# Mutating a nanobody against Phage Tail Protein X

The nanobody covers a mostly helical face of Phage Tail Protein X from Alphaproteobacteria, where a phenylalanine and several aliphatic side chains lie among acidic and polar residues.

Target sequence: MTVLPAETVRVTKPDATLDLIAFENASQRLGDTARASRLAGYVEAILEANPDLVTAGPLLPLGATVHLPEWRIVEDKQSVRLWD

Starting binder: QVQLQESGGGSVQAGGSLRLSCVASGSTSSIYAMDWYRQAPGKQRELVAGIFRYGSTIYGDFVKGRFTISRDNAKNTVYLQMDSLKPEDTAVYYCAAVALAGLYHFKQYWGHGTQVTVSS

Predicted starting complex, target first:
Amino acid sequence: MTVLPAETVRVTKPDATLDLIAFENASQRLGDTARASRLAGYVEAILEANPDLVTAGPLLPLGATVHLPEWRIVEDKQSVRLWD
Amino acid sequence: QVQLQESGGGSVQAGGSLRLSCVASGSTSSIYAMDWYRQAPGKQRELVAGIFRYGSTIYGDFVKGRFTISRDNAKNTVYLQMDSLKPEDTAVYYCAAVALAGLYHFKQYWGHGTQVTVSS
């Protein structure tokens, strides 16, 4: 079971979006961009953790703080049989 | 839709170097990362290197500074410079891209792969 830790990321680049920040952070933590691209439910958790950013529009202001929640990733490799 | 075309694979003796290229075409403006993966016979595909939209990079632990990913934005091309090659680097190397398809919804695209063979 792989867990992305809860953490805070500051916006340091222009034209940043919530998607890009979350994707890059997850990719670095997992060591795998493919796994980071398939995180079911993660975007909903991110939106809930950042209500002020959702109302600010698609681009994030420089210096803004993004809260990335703890997220548990279910791996098929760990599950011999979850259900049929 | 994104199409990926690899080149630069081949055979080399241990200690040698190769440079792989991957050209992306199609809807490339939505690409968030371009990557190299490899797969040796009987092993799982593993990340070699990736380069993100703003130029930061990620490397597999086994790389240990021997490989360098780079990008030419004008050509929509990423490169993998592979130095100090070892026989255990023998594998098919795949280019991959991750493109945004919706709010945190991504599609992953794969090239056909290029063979790298390192003989002792």
């Amino acid at each position: 079971m792989t867990v992305l830790p809860a953490e805070t990321v500051r916006v340091t680049k222009p034209d940043a979006t919530l998607d890009l920040i979350a994707f890059e952070n997850a990719s670095q933590r997992l060591g795998d961009t493919a796994r980071a691209s398939r995180l079911a439910g993660y975007v909903e958790a991110i939106l809930e953790a950042n209500p002020d950013l959702v109302t600010a529009g698609p681009l994030l202001p420089l210096g803004a703080t993004v809260h990335l929640p703890e997220w548990r990733i279910v791996e098929d490799k760990q599950s011999v049989r979850l259900w049929d | 839709q994104v199409q990926l075309q690899e080149s630069g694979g081949g055979s080399v003796q241990a200690g040698g170097s190769l440079r792989l290229s991957c050209v992306a075409s199609g809807s490339t403006s939505s690409i968030y990362a371009m990557d190299w993966y490899r797969q040796a016979p009987g092993k799982q595909r593993e990340l070699v290197a990736g380069i993100f939209r703003y130029g930061s990079t990620i490397y597999g632990d086994f790389v240990k500074g021997r490989f360098t990913i780079s990008r030419d934005n004008a050509k929509n091309t990423v490169y993998l410079q592979m130095d100090s090659l070892k026989p255990e680097d023998t594998a098919v190397y795949y280019c991959a891209a991750v493109a945004l398809a919706g709010l945190y919804h991504f599609k992953q695209y794969w090239g056909h792969g290029t063979q790298v063979t390192v003989s002792s």

Numbering is sequential along each chain rather than by an antibody scheme, and every mutation is on the binder. All structures and outcomes here are computed, so each verdict comes from a prediction and none from an assay.

## Variant 1: p.Asp35Leu/p.Leu103Phe

Asp35 in CDR1 hydrogen-bonds to target Thr33, and Leu103 in CDR3 rests against target Val43. With this pair on the binder, predicted binding is down versus the starting design.

No reliable pose emerges. Leucine cannot keep the aspartate's hydrogen bond, which may matter, but either mutation could be responsible.

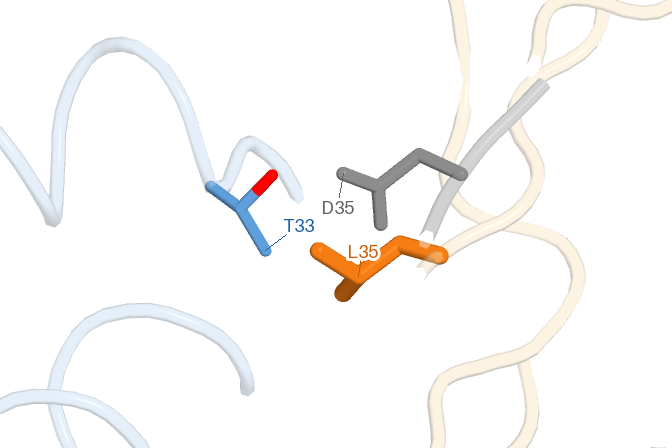
Close-up of p.Asp35Leu by target Thr33, with the old side chain gray, the new one orange and the target blue. Throughout, dashed lines are the polar contacts of just the one model drawn; only those that persist from model to model count as bonds in the text.

## Variant 2: p.Leu103Arg/p.Gln108Thr

In CDR3, Leu103 touches target Val43 and Gln108 touches target Ala34. The complex bearing both mutations is predicted to be tighter, and this becomes the running best.

Thr108 hydrogen-bonds to target Ser37, while Arg103 finds no stable partner. Binder Tyr104 also trades target Ala22 for Leu47. The new hydroxyl pairing plausibly helps, though its contribution is not isolated.

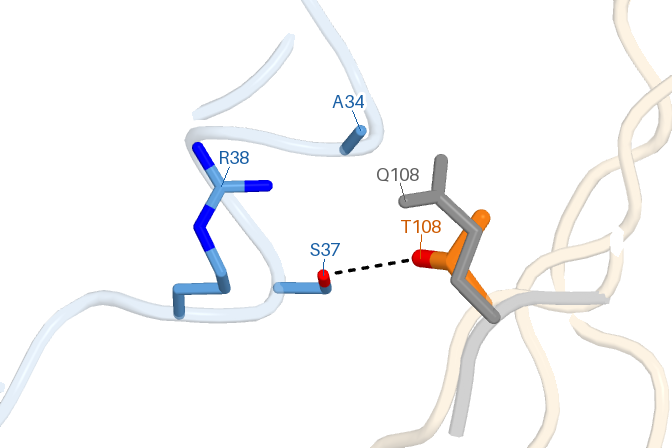
p.Gln108Thr beside target Ala34, Ser37 and Arg38.

## Variant 3: p.Ile58Glu

Ile58 in CDR2 lies against target Gln28 and Gly31. Were the binder to take on glutamate here, the predicted result would be a large loss of binding.

The binder cannot be placed with confidence. A nonpolar contact is probably giving way to an unwelcome negative charge near target Asp32.

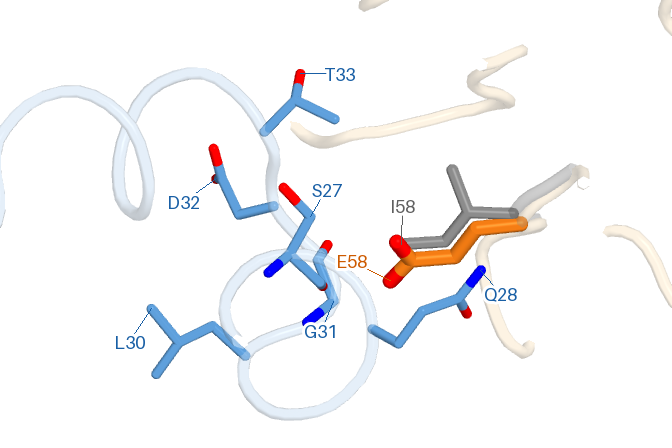
p.Ile58Glu laid onto the earlier pose, near target Gln28, Gly31 and Asp32.

## Variant 4: p.Tyr32Trp/p.Asp35Glu/p.Tyr54Leu/p.Tyr104Arg

In CDR1, Tyr32 covers target Asp19, Leu20 and Phe23, and Asp35 bonds to target Thr33. Tyr54 in CDR2 meets target Lys13, Asp15, Ala16 and Leu20, and Tyr104 in CDR3 meets target Asp19, Val43 and Leu47. With these mutations, predicted binding is sharply down versus the running best.

No dependable pose results. Leu54 cannot reproduce the tyrosine's hydrogen bonds to the target backbone, and Arg104 brings charge to a partly nonpolar patch, so there are several suspects.

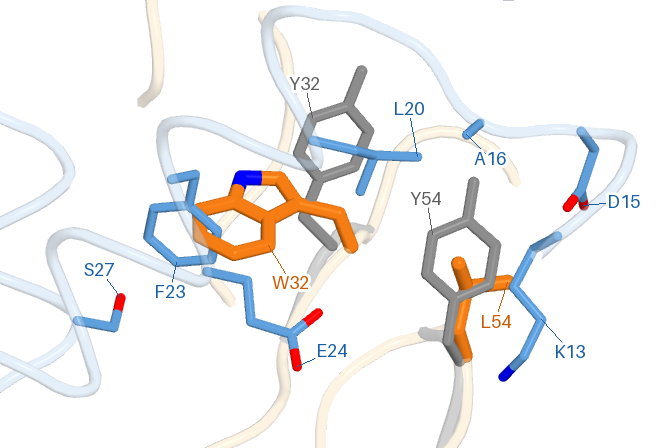
p.Tyr54Leu/p.Tyr32Trp laid onto the earlier pose, near target Lys13, Asp15, Leu20 and Phe23.

## Variant 5: p.Arg53Asn/p.Tyr54Arg/p.Leu100Arg/p.Phe106Leu

In CDR2, Arg53 has no lasting contact, while Tyr54 engages the target loop around Asp15. In CDR3, Leu100 grazes target Asp19, and Phe106 meets target Asp19, Phe23 and Ser37. The mutant complex is predicted to be far looser than the running best.

Its geometry is uncertain. Losing both aromatic rings may remove too much packing surface.

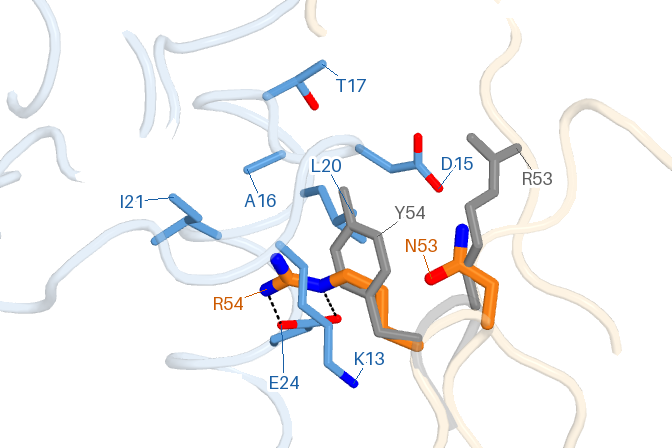
p.Tyr54Arg/p.Arg53Asn near target Lys13, Asp15, Leu20 and Glu24.

## Variant 6: p.Tyr104Ile

Binder Tyr104 spans target Asp19, Val43 and Leu47. Were it to become isoleucine, the expected result would be a loss of binding.

Ile104 keeps target Val43 and picks up Glu44, but loses Asp19 and Leu47. Hydrophobicity alone apparently cannot replace the ring's reach.

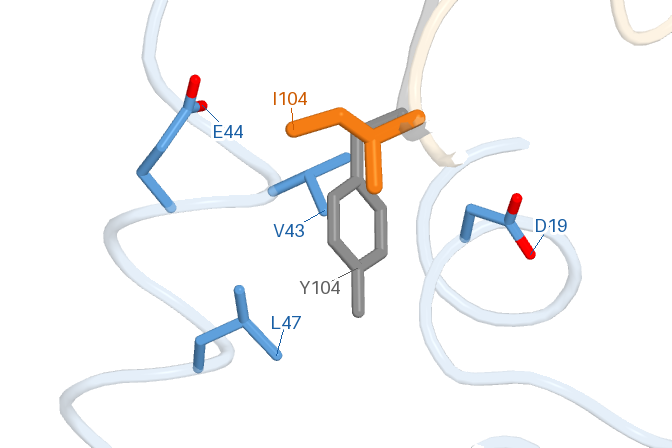
p.Tyr104Ile among target Asp19, Val43, Glu44 and Leu47.

## Variant 7: p.Tyr104Asn

The same tyrosine, lying across target Asp19, Val43 and Leu47, becomes a small amide. Computed binding is down versus the running best.

Asn104 hydrogen-bonds to target Glu44 but gives up the tyrosine's contacts. Together with the isoleucine result, this suggests that the site prefers a broad aromatic surface.

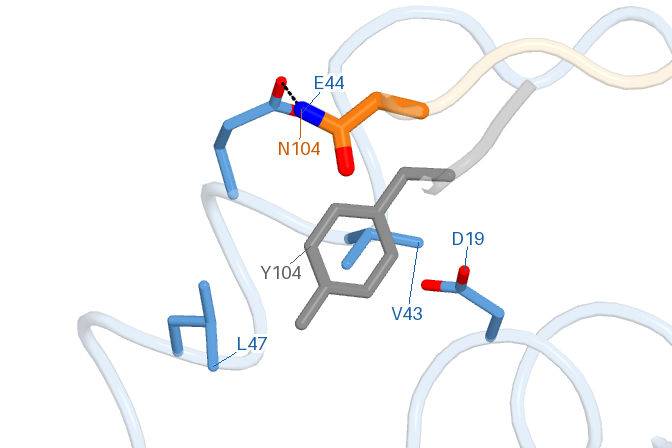
p.Tyr104Asn among target Asp19, Val43, Glu44 and Leu47.

## Variant 8: p.Val98Thr

Val98 in CDR3 touches target Phe23 and Thr33. The complex with threonine is predicted to be about as tight as the running best, so valine stays.

Thr98 retains only target Phe23, while binder Tyr32 gains a hydrogen bond to target Thr17. Threonine's valine-like shape probably explains the tolerance.

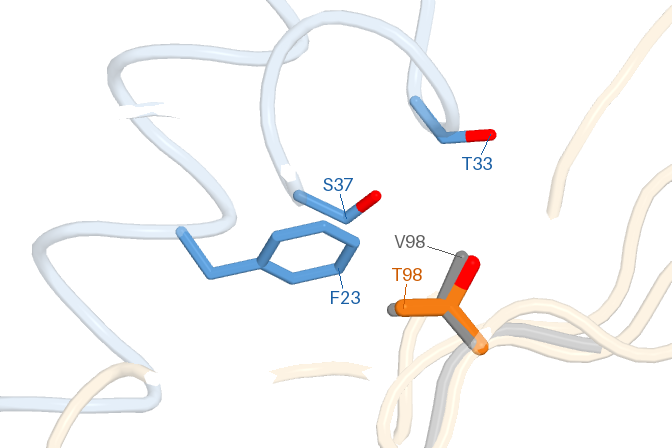
p.Val98Thr beside target Phe23, Thr33 and Ser37.

## Variant 9: p.Phe52Leu/p.Val98Ile/p.Gly102Lys/p.Tyr104Trp

Phe52 in CDR2 covers target Phe23, Glu24, Ser27 and Thr33. In CDR3, Val98 meets target Phe23 and Thr33, Gly102 has no regular partner, and Tyr104 meets target Asp19, Val43 and Leu47. Taking on all four improves predicted binding, giving a new running best.

Trp104 contacts target Asp19, Ala22 and Val43 and hydrogen-bonds to the Leu39 backbone. Leu52 lies along target Glu24, Ser27 and Gln28, and the backbones of binder Arg53 and Tyr54 now bond to target Glu24. Ile98 keeps valine's partners, and Lys102 stays free. The larger ring and a reseated CDR2 may both help, but the credit cannot be divided.

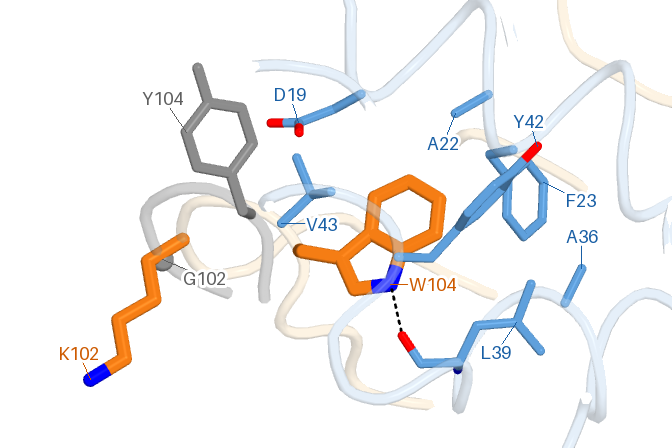
p.Tyr104Trp/p.Gly102Lys with target Asp19, Ala22, Leu39 and Val43.

## Variant 10: p.Tyr32Trp/p.Ile98Val

Binder Tyr32 covers target Asp19, Leu20 and Phe23, and binder Ile98 touches target Phe23 and Thr33. With this pair, predicted binding is flat, and neither mutation is kept.

Trp32 holds the same partners, Val98 loses target Thr33, and binder Arg53 gains a salt bridge to target Asp15. Both swaps look tolerated, although opposing effects could cancel.

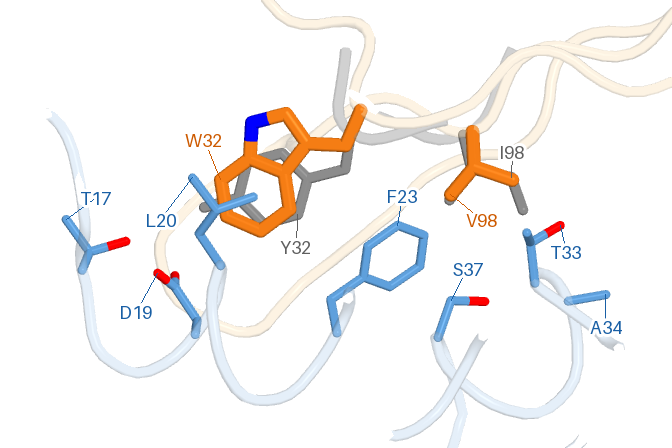
p.Tyr32Trp/p.Ile98Val around target Asp19, Leu20, Phe23 and Thr33.

## Variant 11: p.Ala33Pro/p.Leu52Tyr/p.Tyr54Ser/p.Arg103Pro

Ala33 in CDR1 touches target Phe23 and Thr33. Binder Leu52 and Tyr54 flank target Glu24, and binder Arg103 now forms a salt bridge with target Asp19. The complex bearing these mutations is predicted to be much looser.

There is no trustworthy pose to inspect. The prolines may distort their loops, and serine offers little of Tyr54's surface.

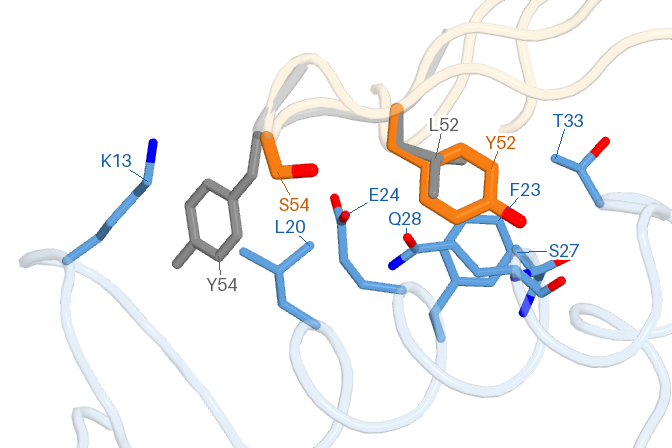
p.Leu52Tyr/p.Tyr54Ser laid onto the earlier pose, near target Lys13, Leu20, Glu24 and Gln28.

## Variant 12: p.Leu52Phe/p.Lys102Gly/p.Trp104Tyr/p.Phe106Pro

On the binder, Leu52 meets target Glu24, Ser27 and Gln28, Lys102 is free, Trp104 covers the patch around target Val43, and Phe106 touches target Phe23 and Ser37. Were all four changed, the predicted result would be a large loss of binding.

The pose is unresolved. Three mutations restore residues from an earlier running best, so suspicion falls on Pro106, which removes a ring and constrains the backbone.

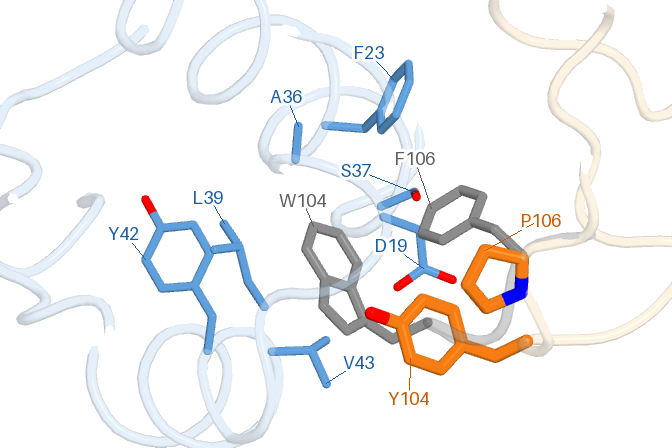
p.Trp104Tyr/p.Phe106Pro laid onto the earlier pose, near target Asp19, Phe23, Ser37 and Val43.

## Variant 13: p.Leu52Gln/p.Leu100Arg

Binder Leu52 rests on target Glu24, Ser27 and Gln28, and binder Leu100 on target Asp19. With both replaced, modelled binding is far below the running best.

Yet Gln52 hydrogen-bonds to target Ser27 and Gln28, and Arg100 forms a salt bridge with target Asp19. These contacts do not explain the drop. Stripping water from the new polar groups may cost more than their bonds repay.

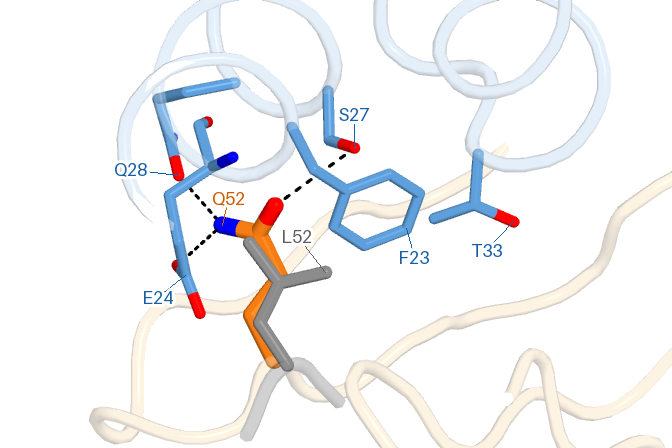
p.Leu52Gln beside target Glu24, Ser27 and Gln28.

## Variant 14: p.Thr28Ile

Thr28 in CDR1 makes no persistent contact with the target. The complex with isoleucine is predicted to be tighter, and the mutation is carried forward.

Ile28 has no steady partner either, but binder Tyr32 and the Trp104 backbone gain hydrogen bonds to target Asp19. An indirect effect on loop shape is possible, though the contacts establish no mechanism.

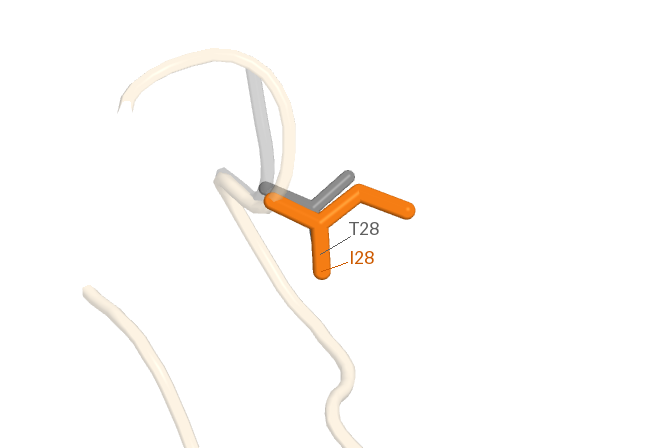
p.Thr28Ile, with no target residue close enough to draw.

## Variant 15: p.Tyr32Pro/p.Leu52Tyr/p.Ser56Glu/p.Phe106Val

Binder Tyr32 and Phe106 both touch target Phe23, with the tyrosine also bonding to target Thr17 and Asp19. In CDR2, Leu52 touches target Gln28 and Ser56 hydrogen-bonds to it. Adopting this set would bring a steep loss of predicted binding.

No convincing pose is found. Removing two rings from around target Phe23 is a plausible cause, as is placing Glu56 near target Glu24.

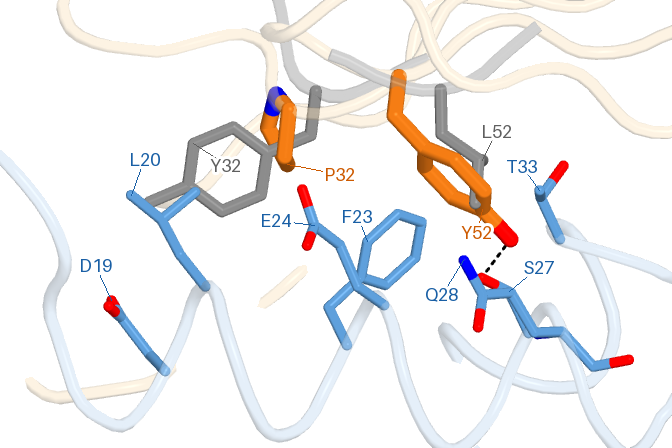
p.Leu52Tyr/p.Tyr32Pro near target Asp19, Phe23, Glu24 and Gln28.

## Variant 16: p.Leu100Val

Binder Leu100 leans on target Asp19. With valine there, predicted binding is level with the running best, which keeps leucine.

Val100 only brushes target Asp19, while binder Arg103 gains contact with it. Leucine's contact seems minor or easily replaced.

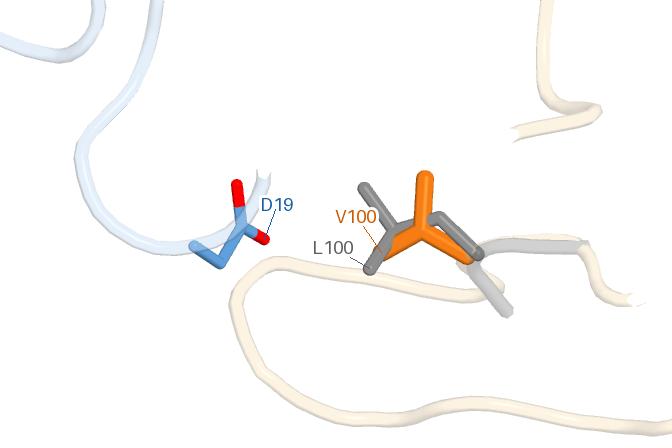
p.Leu100Val beside target Asp19.

## Variant 17: p.Tyr54Lys/p.Leu100Arg

Binder Tyr54 lies against target Lys13, Leu20 and Glu24, and binder Leu100 against target Asp19. The complex bearing both basic residues is expected to be far looser.

The pose shifts. Lys54 just grazes target Gln28, Arg100 has no stable partner, and binder Trp104 loses target Ala22 and Ile46. Lost ring packing and repulsion from target Lys13 could contribute, as could Arg100.

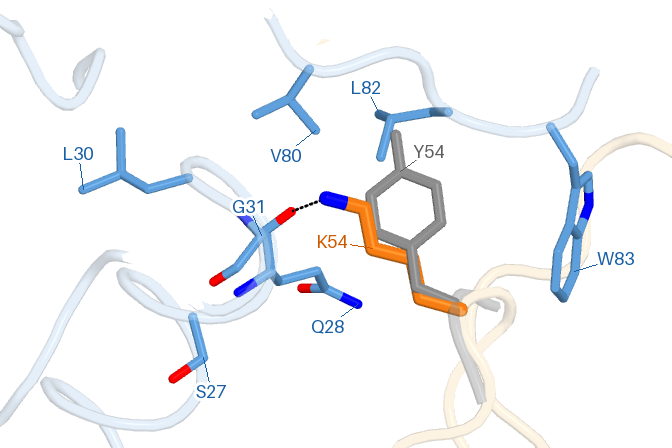
p.Tyr54Lys with the old binder laid onto the new pose, near target Ser27, Gln28 and Trp83.

## Variant 18: p.Ser56Gly/p.Ile98Trp

Binder Ser56 hydrogen-bonds to target Gln28, and binder Ile98 sits against target Phe23 and Thr33. Were the binder to take on both mutations, predicted binding would fall heavily.

The placement is unreliable. Tryptophan probably overfills a space that accepts valine, threonine and isoleucine, while glycine forfeits the serine hydroxyl.

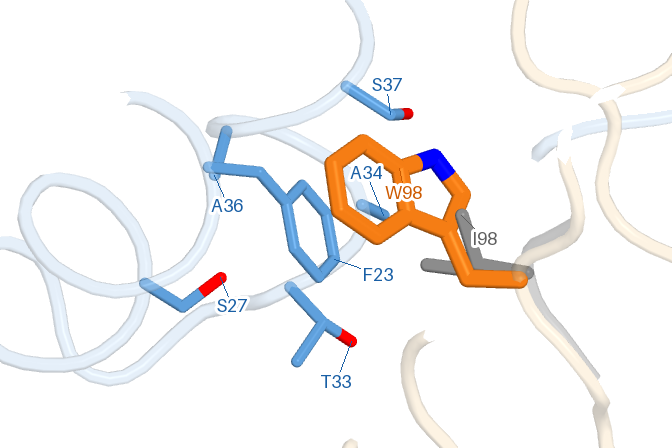
p.Ile98Trp laid onto the earlier pose, near target Phe23, Thr33 and Ser37.

## Variant 19: p.Ala33Leu/p.Tyr54Asp

Binder Ala33 nestles against target Phe23 and Thr33, and binder Tyr54 against target Lys13, Leu20 and Glu24. With this pair, computed binding is sharply down.

The prediction settles on no clear pose. Leucine may crowd the alanine's niche, and aspartate replaces a ring with negative charge beside target Glu24.

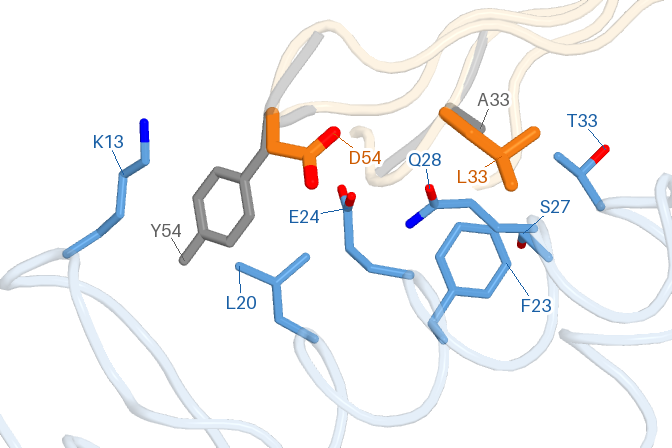
p.Tyr54Asp/p.Ala33Leu laid onto the earlier pose, near target Lys13, Phe23, Glu24 and Thr33.

## What the predictions favor

Variant 14 is the overall best: QVQLQESGGGSVQAGGSLRLSCVASGSISSIYAMDWYRQAPGKQRELVAGILRYGSTIYGDFVKGRFTISRDNAKNTVYLQMDSLKPEDTAVYYCAAIALAKRWHFKTYWGHGTQVTVSS

It carries p.Thr28Ile/p.Phe52Leu/p.Val98Ile/p.Gly102Lys/p.Leu103Arg/p.Tyr104Trp/p.Gln108Thr. Its predicted binding is far better than the starting design's, with moderate confidence in the modelled interface.

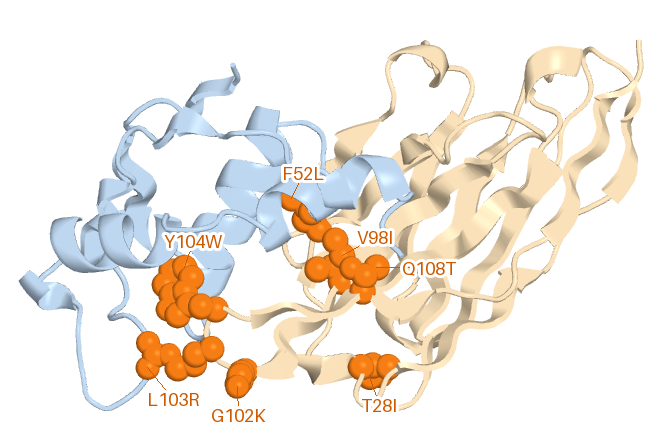
The final complex, with the target pale blue, the binder pale orange and the changed side chains as orange spheres.

The predictions favor surrounding target Phe23 with close-fitting binder side chains: aromatics at 32 and 106, alanine at 33, and a compact beta-branched residue at 98. Single mutations support a large aromatic at binder 104, facing target Asp19 and Val43. They also favor isoleucine over glutamate at binder 58, and over threonine at binder 28, outside the contact surface.

Along the target helix bearing Glu24 and Gln28, the favored binder combination is Leu52, Tyr54 and Ser56, while binder Asp35 bonds to target Thr33. These preferences come from grouped mutations and are less certain.

With the same caveat, the predictions argue against prolines at contacting binder positions, bulk at 33 or 98, loss of the ring at 54, and arginine at 100. Above all, they favor preserving aromatic and aliphatic packing over trading it for extra hydrogen bonds or salt bridges.